Student: The target is a T9SS C-terminal target domain-containing protein from the Bacteroidota/Chlorobiota group: MFAGTSNGVYRSTNFGINWTPSNNGMELIDVNFIAIQDTNTLFASTVDSGLYVSLDNGNSWFAFNDGLPTLKLTGVRVMGTYLYCGTNGYGVWRRPISDIVTEVNENNISEKSSDFELGQNYPNPFNPSTKIRFSIPAVTLSEVEWSLVTLKIYDVLGNEIATLINEEKPAGTYEVEFNTSSIKHFPSSGIYFYQIKCGSFIQTKKMSLLK

The starting design is a 74-residue minibinder: DEEEKKLFNVEEVKKEIKERKPDDPKKAKQAEKILDDFAKNNGGEVELGQIAIAVFLVLFVPPMEPIDEEEAKQ

Predicted complex (target, then binder):
């Protein structure tokens, strides 16, 4: 149980009977709203210091303001896969909050948002190759409309290391192979990201290379 | 699974982030801050999975964007 106050965030583990400060990473900050995304993730909006996120159930907090026009906020709310934030004088803003912060199950990969889908690579872990499946929906009245699609690979530090697709494609389901043997300087075992972009749709998943 | 629990010295990870000269230095510092906080609870070390989370949250989550007035009224 969490409360936002003029002197930061407080936490109770006994149904509001006792409250202790929970402010590591935000000092003397006027918190007006707290939004809880399931498990360990919380968001706090502040009167004049912007938006904060906690990934450890309020034990520490990090600024989460990329794109905001002001740090003067009026509220925060989680709805679906988006975080919404009210601003003083600039309307309501949002950013997607990715499933990678919480473990992703594939039981609700598509639906509601679009027919666009990025599949989990297989095999995973992989060595030396894996296949990545994705689908492009027919979002226009014309089935022959083509959309620019990019599929890029990044290392765990976020550096781009490969581009598997950079071309226009019609609606349909596709599968591409990523093979580290064909890339001379491909790095060692570890975590990698693959990201597909098609118009305003962006989805990123992680995969593991195990040499 | 086992690979995600592999431990790294947080200062070496931060050095690697800086050496790769990310496009947005503010985002690089945000990732380093998250890693530092993870390391506080683990003797100056971070797991590979924690590195992935910090980098993903900072670099792969799109920035805030405005919504129109019709969406704001729901």
């Amino acid at each position: 149980m969490f409360a936002g106050t003029s002197n930061g965030v407080y936490r109770s583990t006994n149904f509001g009977i006792n409250w202790t400060p929970s402010n590591n990473g935000m000092e003397l900050i006027d918190v007006n709203f707290i939004a809880i995304q399931d498990t360990n993730t919380l968001f706090a909006s502040t009167v004049d210091s912007g938006l904060y996120v906690s990934l450890d159930n309020g034990n520490s907090w990090f600024a989460f303001n990329d794109g905001l026009p002001t740090l003067k906020l009026t509220g925060v709310r989680v709805m679906g896969t988006y975080l919404y934030c009210g601003t003083n004088g600039y309307g309501v803003w949002r950013r997607p909050i990715s499933d990678i912060v919480t473990e992703v199950n594939e039981n609700n990969i598509s639906e509601k948002s679009s027919d666009f889908e990025l599949g989990q690579n297989y095999p995973n872990p992989f060595n030396p190759s894996t296949k990545i499946r994705f689908s492009i929906p027919a979002v226009t009245l014309s089935e022959v409309e083509w959309s620019l699609v990019t599929l890029k690979i990044y290392d765990v530090l976020g550096n781009e290391i490969a581009t598997l697709i950079n071309e226009e494609k019609p609606a349909g389901t596709y599968e591409v192979e990523f093979n580290t043997s064909s890339i001379k300087h491909f790095p060692s075992s570890g975590i990698y990201f693959y990201q597909i972009k098609c118009g305003s749709f962006i989805q990123t998943k992680k995969m593991s290379l195990l040499k | 699974d086992e690979e995600e629990k592999k431990l790294f010295n947080v200062e070496e990870v931060k050095k690697e982030i800086k050496e790769r000269k990310p496009d947005d230095p503010k985002k690089a510092k945000q990732a380093e801050k998250i890693l530092d906080d993870f390391a506080k609870n683990n003797g100056g070390e971070v797991e590979l999975g924690q590195i992935a989370i910090a980098v993903f949250l900072v670099l792969f989550v799109p920035p805030m964007e405005p919504i129109d007035e019709e969406e704001a009224k729901q």

How does it sit?

Tutor: Every structure and effect here is a computed prediction, with no binding measurements behind it. The binder's third helix lies against a largely hydrophobic target surface that includes Val156, Leu157, Ile191 and Phe193, while its second helix covers target Phe62. The loop from binder Val61 to Ile67 makes backbone hydrogen bonds with target Asp66, Val92, Arg94 and Arg95.

Student: What does I51Y do in the first round?

Tutor: The predicted effect is strongly negative. Ile51, on the binder's third helix, rests against target Val156, and with tyrosine the binder cannot be placed reliably. The larger ring may not fit there.

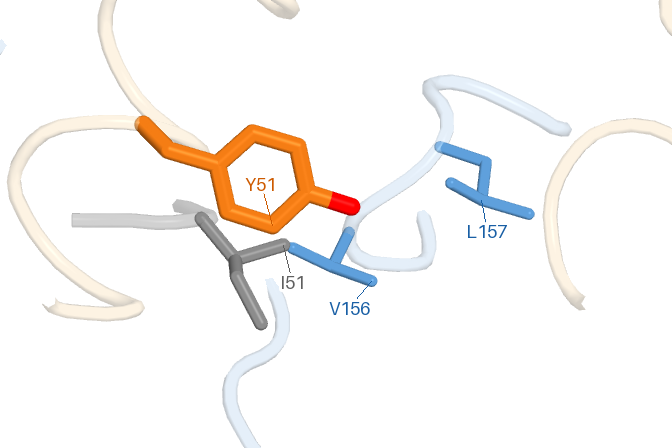
I51Y beside target Val156 and Leu157, with the old side chain gray, the new one orange and target residues blue. The close-ups each come from a single predicted structure, whose polar contacts are dashed; the text follows the consensus of the predictions, so the two can differ.

Student: And R20L/I34V?

Tutor: Also strongly negative in the prediction. Binder Arg20 originally meets target Leu157 and Asn159, and binder Ile34 meets target Phe62. The variant's placement is too uncertain to show which edit matters.

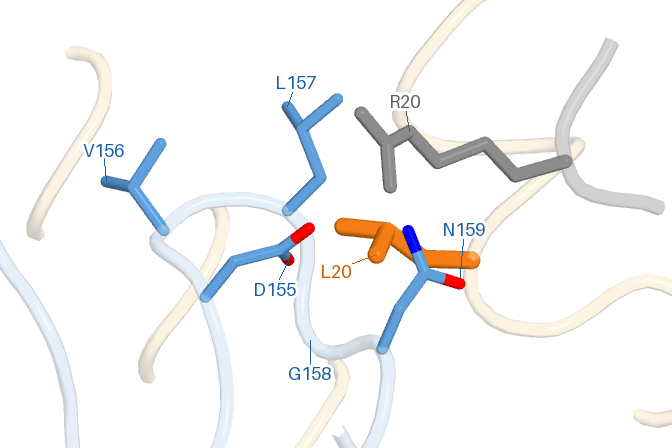
R20L laid onto the earlier pose, near target Asp155, Leu157 and Asn159.

Student: What about E3L?

Tutor: The predicted effect is positive, making this the current lead. In the binder's opening loop, Glu3 only grazes target Ser189, Gly190 and Leu210, whereas leucine settles against the first two. Binder Glu4 also no longer sits near the like-charged target Glu103. Closer packing and less repulsion could both help.

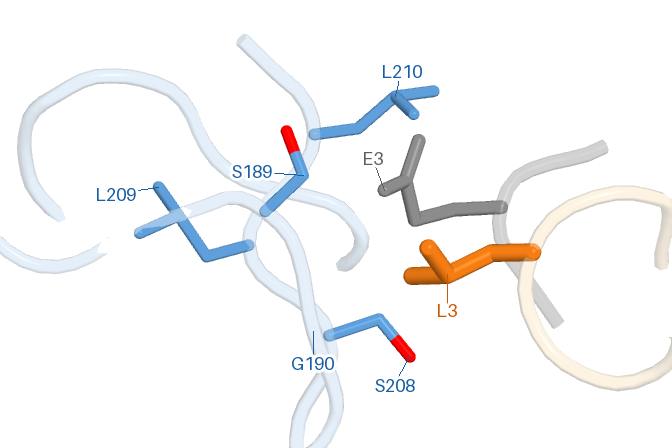
E3L near target Ser189, Gly190 and Leu210.

Student: How does L3F/A52V fare?

Tutor: It has a large negative predicted effect. Binder Phe3 additionally reaches target Ile191, and binder Val52 keeps alanine's contacts with target Ile191 and Phe193. However, binder Leu48 loses target Gly190, and binder Ile51 loses target Val156. Added bulk at either site may displace the third helix.

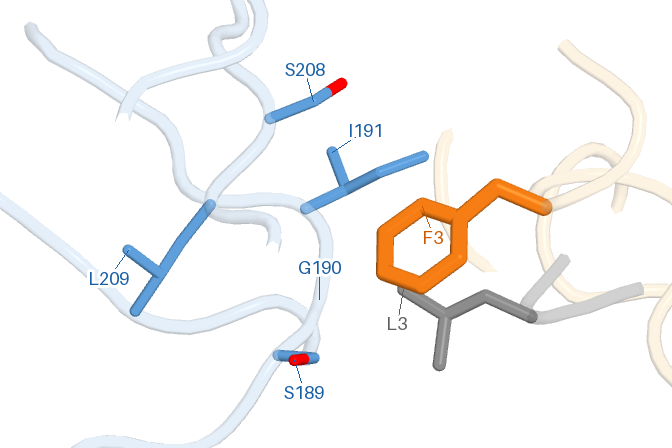
L3F near target Ser189, Gly190 and Ile191.

Student: What comes of R20K/I51L/A52T?

Tutor: The prediction is strongly negative. In the current lead, binder Arg20 touches target Asn159, while binder Ile51 and Ala52 cover target Val156, Ile191 and Phe193. The variant has no dependable pose. Reshaping that helix face might spoil a close fit, though no edit is isolated.

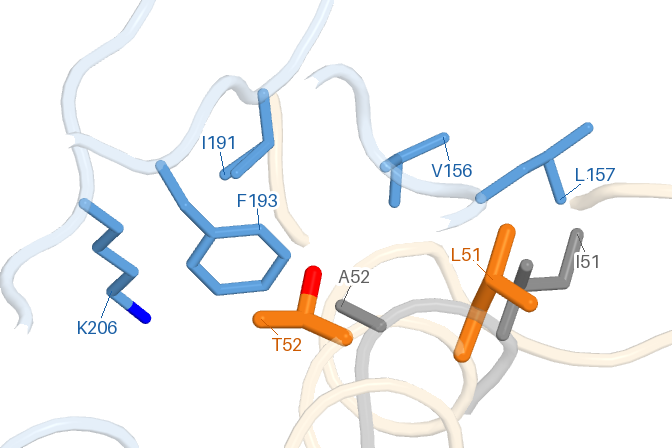
I51L/A52T near target Val156, Ile191 and Phe193.

Student: And L3S/I34L?

Tutor: Its predicted effect is sharply negative. Binder Ser3 gives up leucine's hold on target Ser189 and Gly190, perhaps because it is too short. Binder Leu34 still meets target Phe62, but the salt bridge from binder Lys27 to target Asp66 disappears. Either loss could contribute.

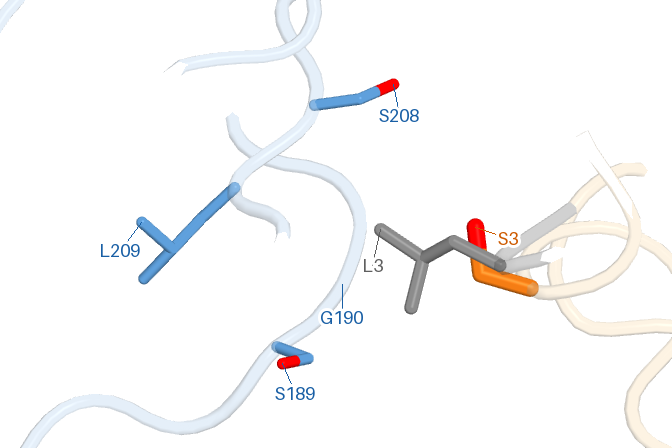
L3S near target Ser189 and Gly190.

Student: What happens with E16Q/L48N?

Tutor: A large negative effect is predicted. Beforehand, binder Glu16 lies against target Leu157, and binder Leu48 against target Val156, Gly190 and Ile191. Afterward, the placement is unreliable. A polar amide plausibly suits that greasy patch poorly, although E16Q may share the blame.

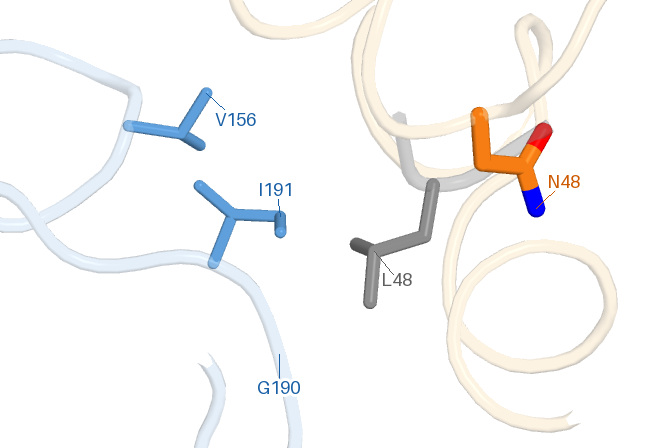
L48N near target Val156, Gly190 and Ile191.

Student: How about L57K/M64V/E65Q?

Tutor: Here the predicted effect is heavily negative. In the current lead, binder Leu57 meets target Leu55, Phe64 and Ile100. Binder Met64 nestles among target Leu68, Trp93 and Arg95, and binder Glu65 forms a salt bridge with target Arg94. With no trustworthy new pose, burying a charge, shortening methionine and removing the bridge are all possible causes.

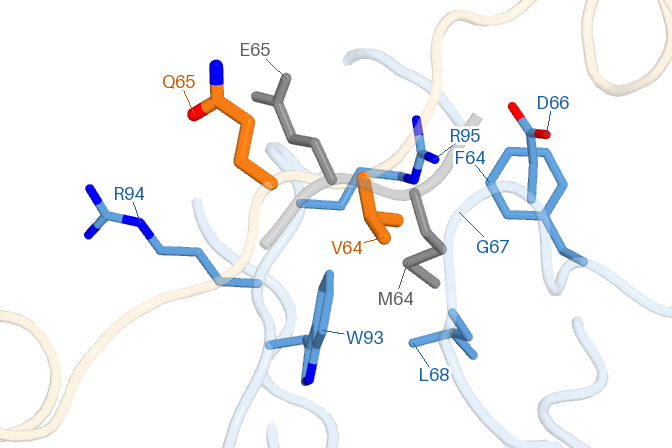
M64V/E65Q near target Asp66, Leu68, Trp93 and Arg94.

Student: What does D37I/V55T do?

Tutor: The pair has a positive predicted effect and joins the current lead. Binder Ile37 keeps aspartate's contact with target Phe62, adding contact with target Gly25 and a backbone hydrogen bond to target Asn24. Binder Thr55, shaped much like valine, retains target Val156, Leu157 and Phe193, while its hydroxyl bonds to that Val156's backbone. Binder Lys40 also gains a salt bridge with target Glu27. The credit cannot be divided between the edits.

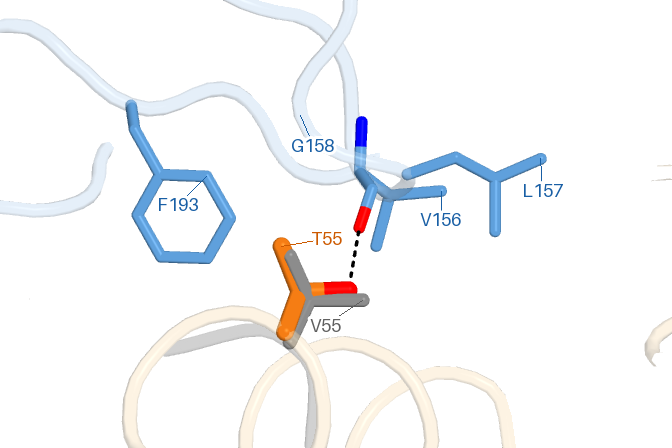
V55T near target Val156, Leu157 and Phe193.

Student: And N41D/A52D/E65Q?

Tutor: This round's predicted effect is strongly negative. Before the edits, binder Asn41 hardly reaches the target, binder Ala52 touches target Ile191, and binder Glu65 pairs with target Arg94. The variant cannot be positioned with confidence. Aspartate facing a hydrophobic surface at binder position 52 is a plausible but unproven cause.

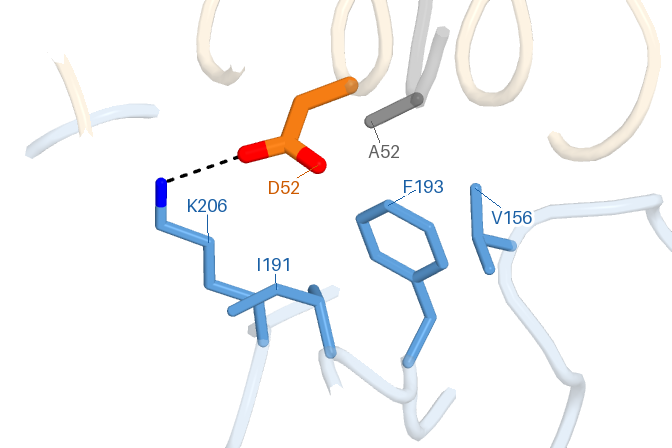
A52D near target Ile191, Phe193 and Lys206.

Student: What about I53L?

Tutor: The predicted effect is roughly neutral, so the current lead stays. Either binder side chain reaches target Leu55, consistent with their similar size and chemistry. Binder Ile37 loses its bond to target Asn24, suggesting that bond is dispensable.

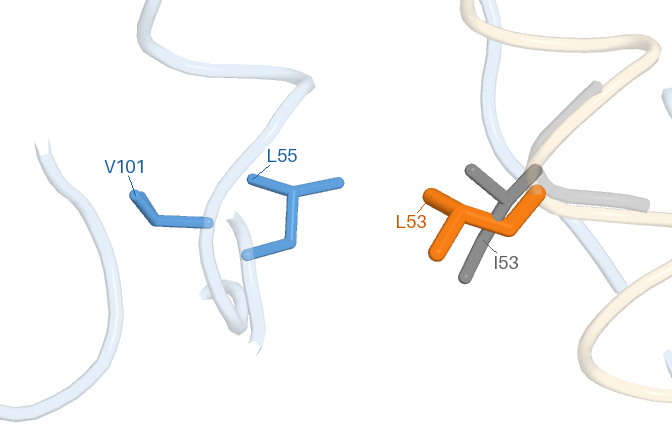
I53L near target Leu55 and Val101.

Student: How does L59R/V61L/P66F turn out?

Tutor: Strongly negative, by the prediction. In the current lead, binder Leu59 skims target Leu157 and Gly158, binder Val61 meets target Phe64 and Arg95, and binder Pro66 rests on target Trp93. Losing proline might loosen the loop, but there is no reliable new pose to explain the result.

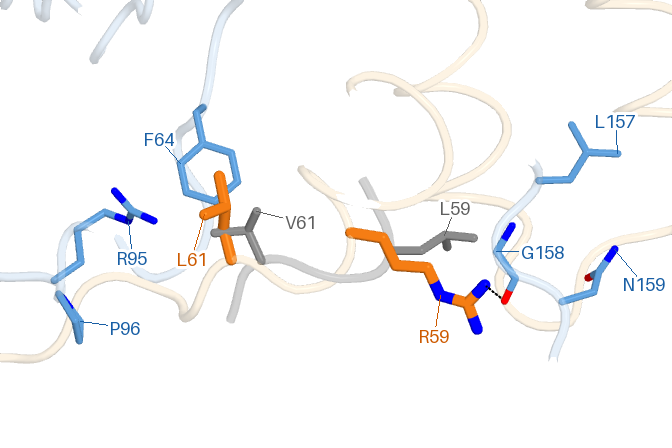
L59R/V61L near target Phe64, Arg95, Leu157 and Gly158.

Student: And I34Y/I53V/E65D?

Tutor: Essentially no change is predicted, and the edits are not kept. Binder Tyr34 stays on target Phe62 and adds a hydrogen bond to target Ala63's backbone, while binder Val53 still meets target Leu55. The shorter binder Asp65 loses the salt bridge with target Arg94 but keeps the backbone bond. Gains and losses may cancel, or each may matter little.

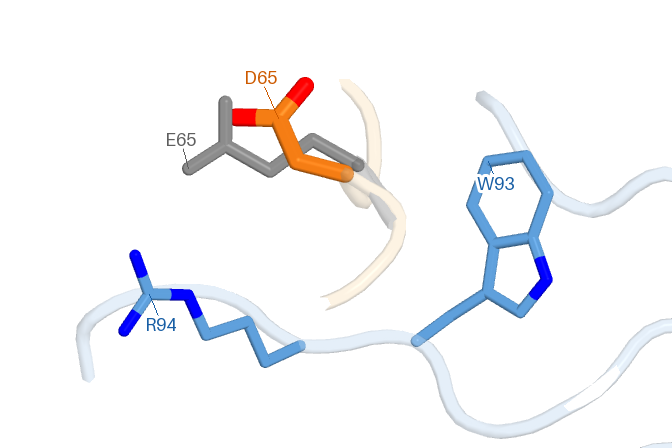
E65D near target Trp93 and Arg94.

Student: What follows from P22K/A31M/E71D?

Tutor: A positive effect is predicted, and all three enter the current lead. Their own contacts explain little. Binder position 22 has no stable contact before or after, binder Met31 now just brushes target Leu157, and binder position 71 trades a glancing contact with target Arg94 for one with target Tyr90.

Elsewhere, binder Ile17 gains target Leu157, and binder Lys21 hydrogen-bonds to that leucine's backbone and to target Asn159, although binder Glu65 loses its salt bridge. The edits may let the first helix settle closer.

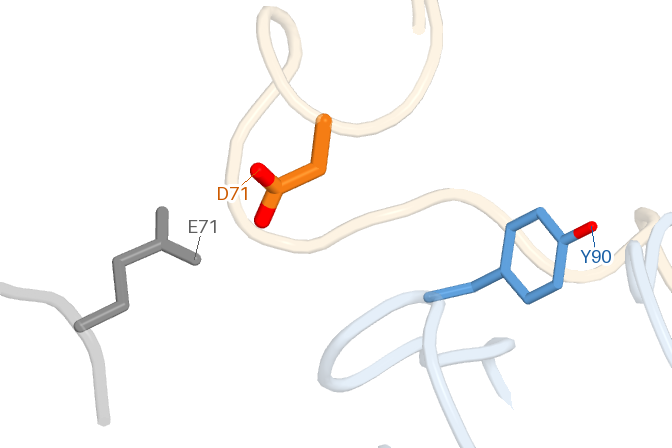
E71D near target Tyr90, with the old binder laid onto the new pose.

Student: What does V61D do?

Tutor: Its predicted effect is negative. Binder Asp61 gains a salt bridge with target Arg95, but loses valine's backbone hydrogen bond to it and the contacts with target Phe64 and Ile100. The bridge from binder Lys27 to target Asp66 also goes. The new charge pair apparently cannot repay those losses.

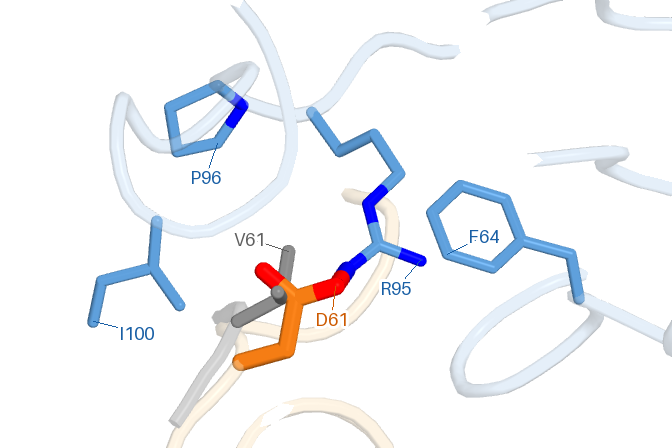
V61D near target Phe64, Arg95 and Ile100.

Student: And E16S/F38M/F60W?

Tutor: The effect is predicted to be strongly negative. In the current lead, binder Glu16 meets target Leu157, binder Phe38 meets target Phe62, and binder Phe60 fits among target Tyr154, Gly158, Phe193, Gln195 and Thr204. Tryptophan might overfill that site, but the variant's pose is uncertain and the other edits may contribute.

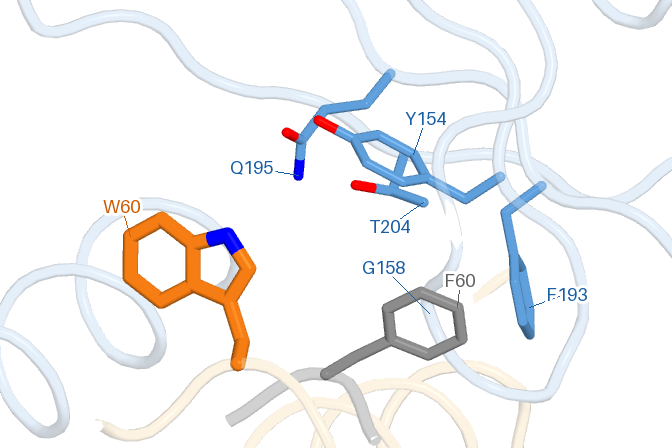
F60W near target Tyr154, Phe193, Gln195 and Thr204.

Student: Which design comes out best?

Tutor: The one carrying E3L/P22K/A31M/D37I/V55T/E71D, whose predicted effect relative to the start is strongly positive: DELEKKLFNVEEVKKEIKERKKDDPKKAKQMEKILDIFAKNNGGEVELGQIAIATFLVLFVPPMEPIDEEDAKQ

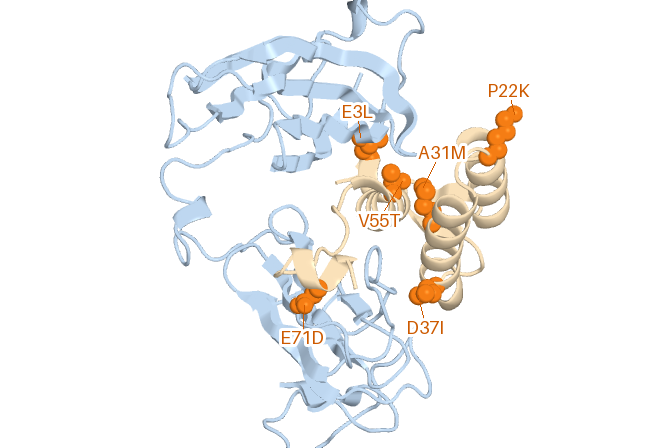
The final complex, with the target pale blue, the binder pale orange and side chains that differ from the start as orange spheres.

Student: So what does this target want from a binder?

Tutor: The predictions favor a closely fitted, mostly hydrophobic third helix. Binder Leu48, Ile51, a small Ala52, Phe56 and Phe60 cover the surface around target Val156, Ile191 and Phe193, with Thr55 supplying a hydrogen bond. Binder Ile34, Ile37, Phe38 and Leu57 surround target Phe62. The favored design also has leucine at binder position 3, and keeps its loop's backbone bonds and nonpolar Val61, Met64, Pro66 and Ile67. Salt bridges join binder Glu4, Arg20, Lys27 and Lys40 to target Lys206, Asp155, Asp66 and Glu27, respectively.

Binder position 53 appears to tolerate other aliphatic residues. Single edits argue against tyrosine at binder position 51 and aspartate at 61. Combined edits suggest, less certainly, avoiding polar residues at binder positions 48 and 57, and anything larger than alanine at 52.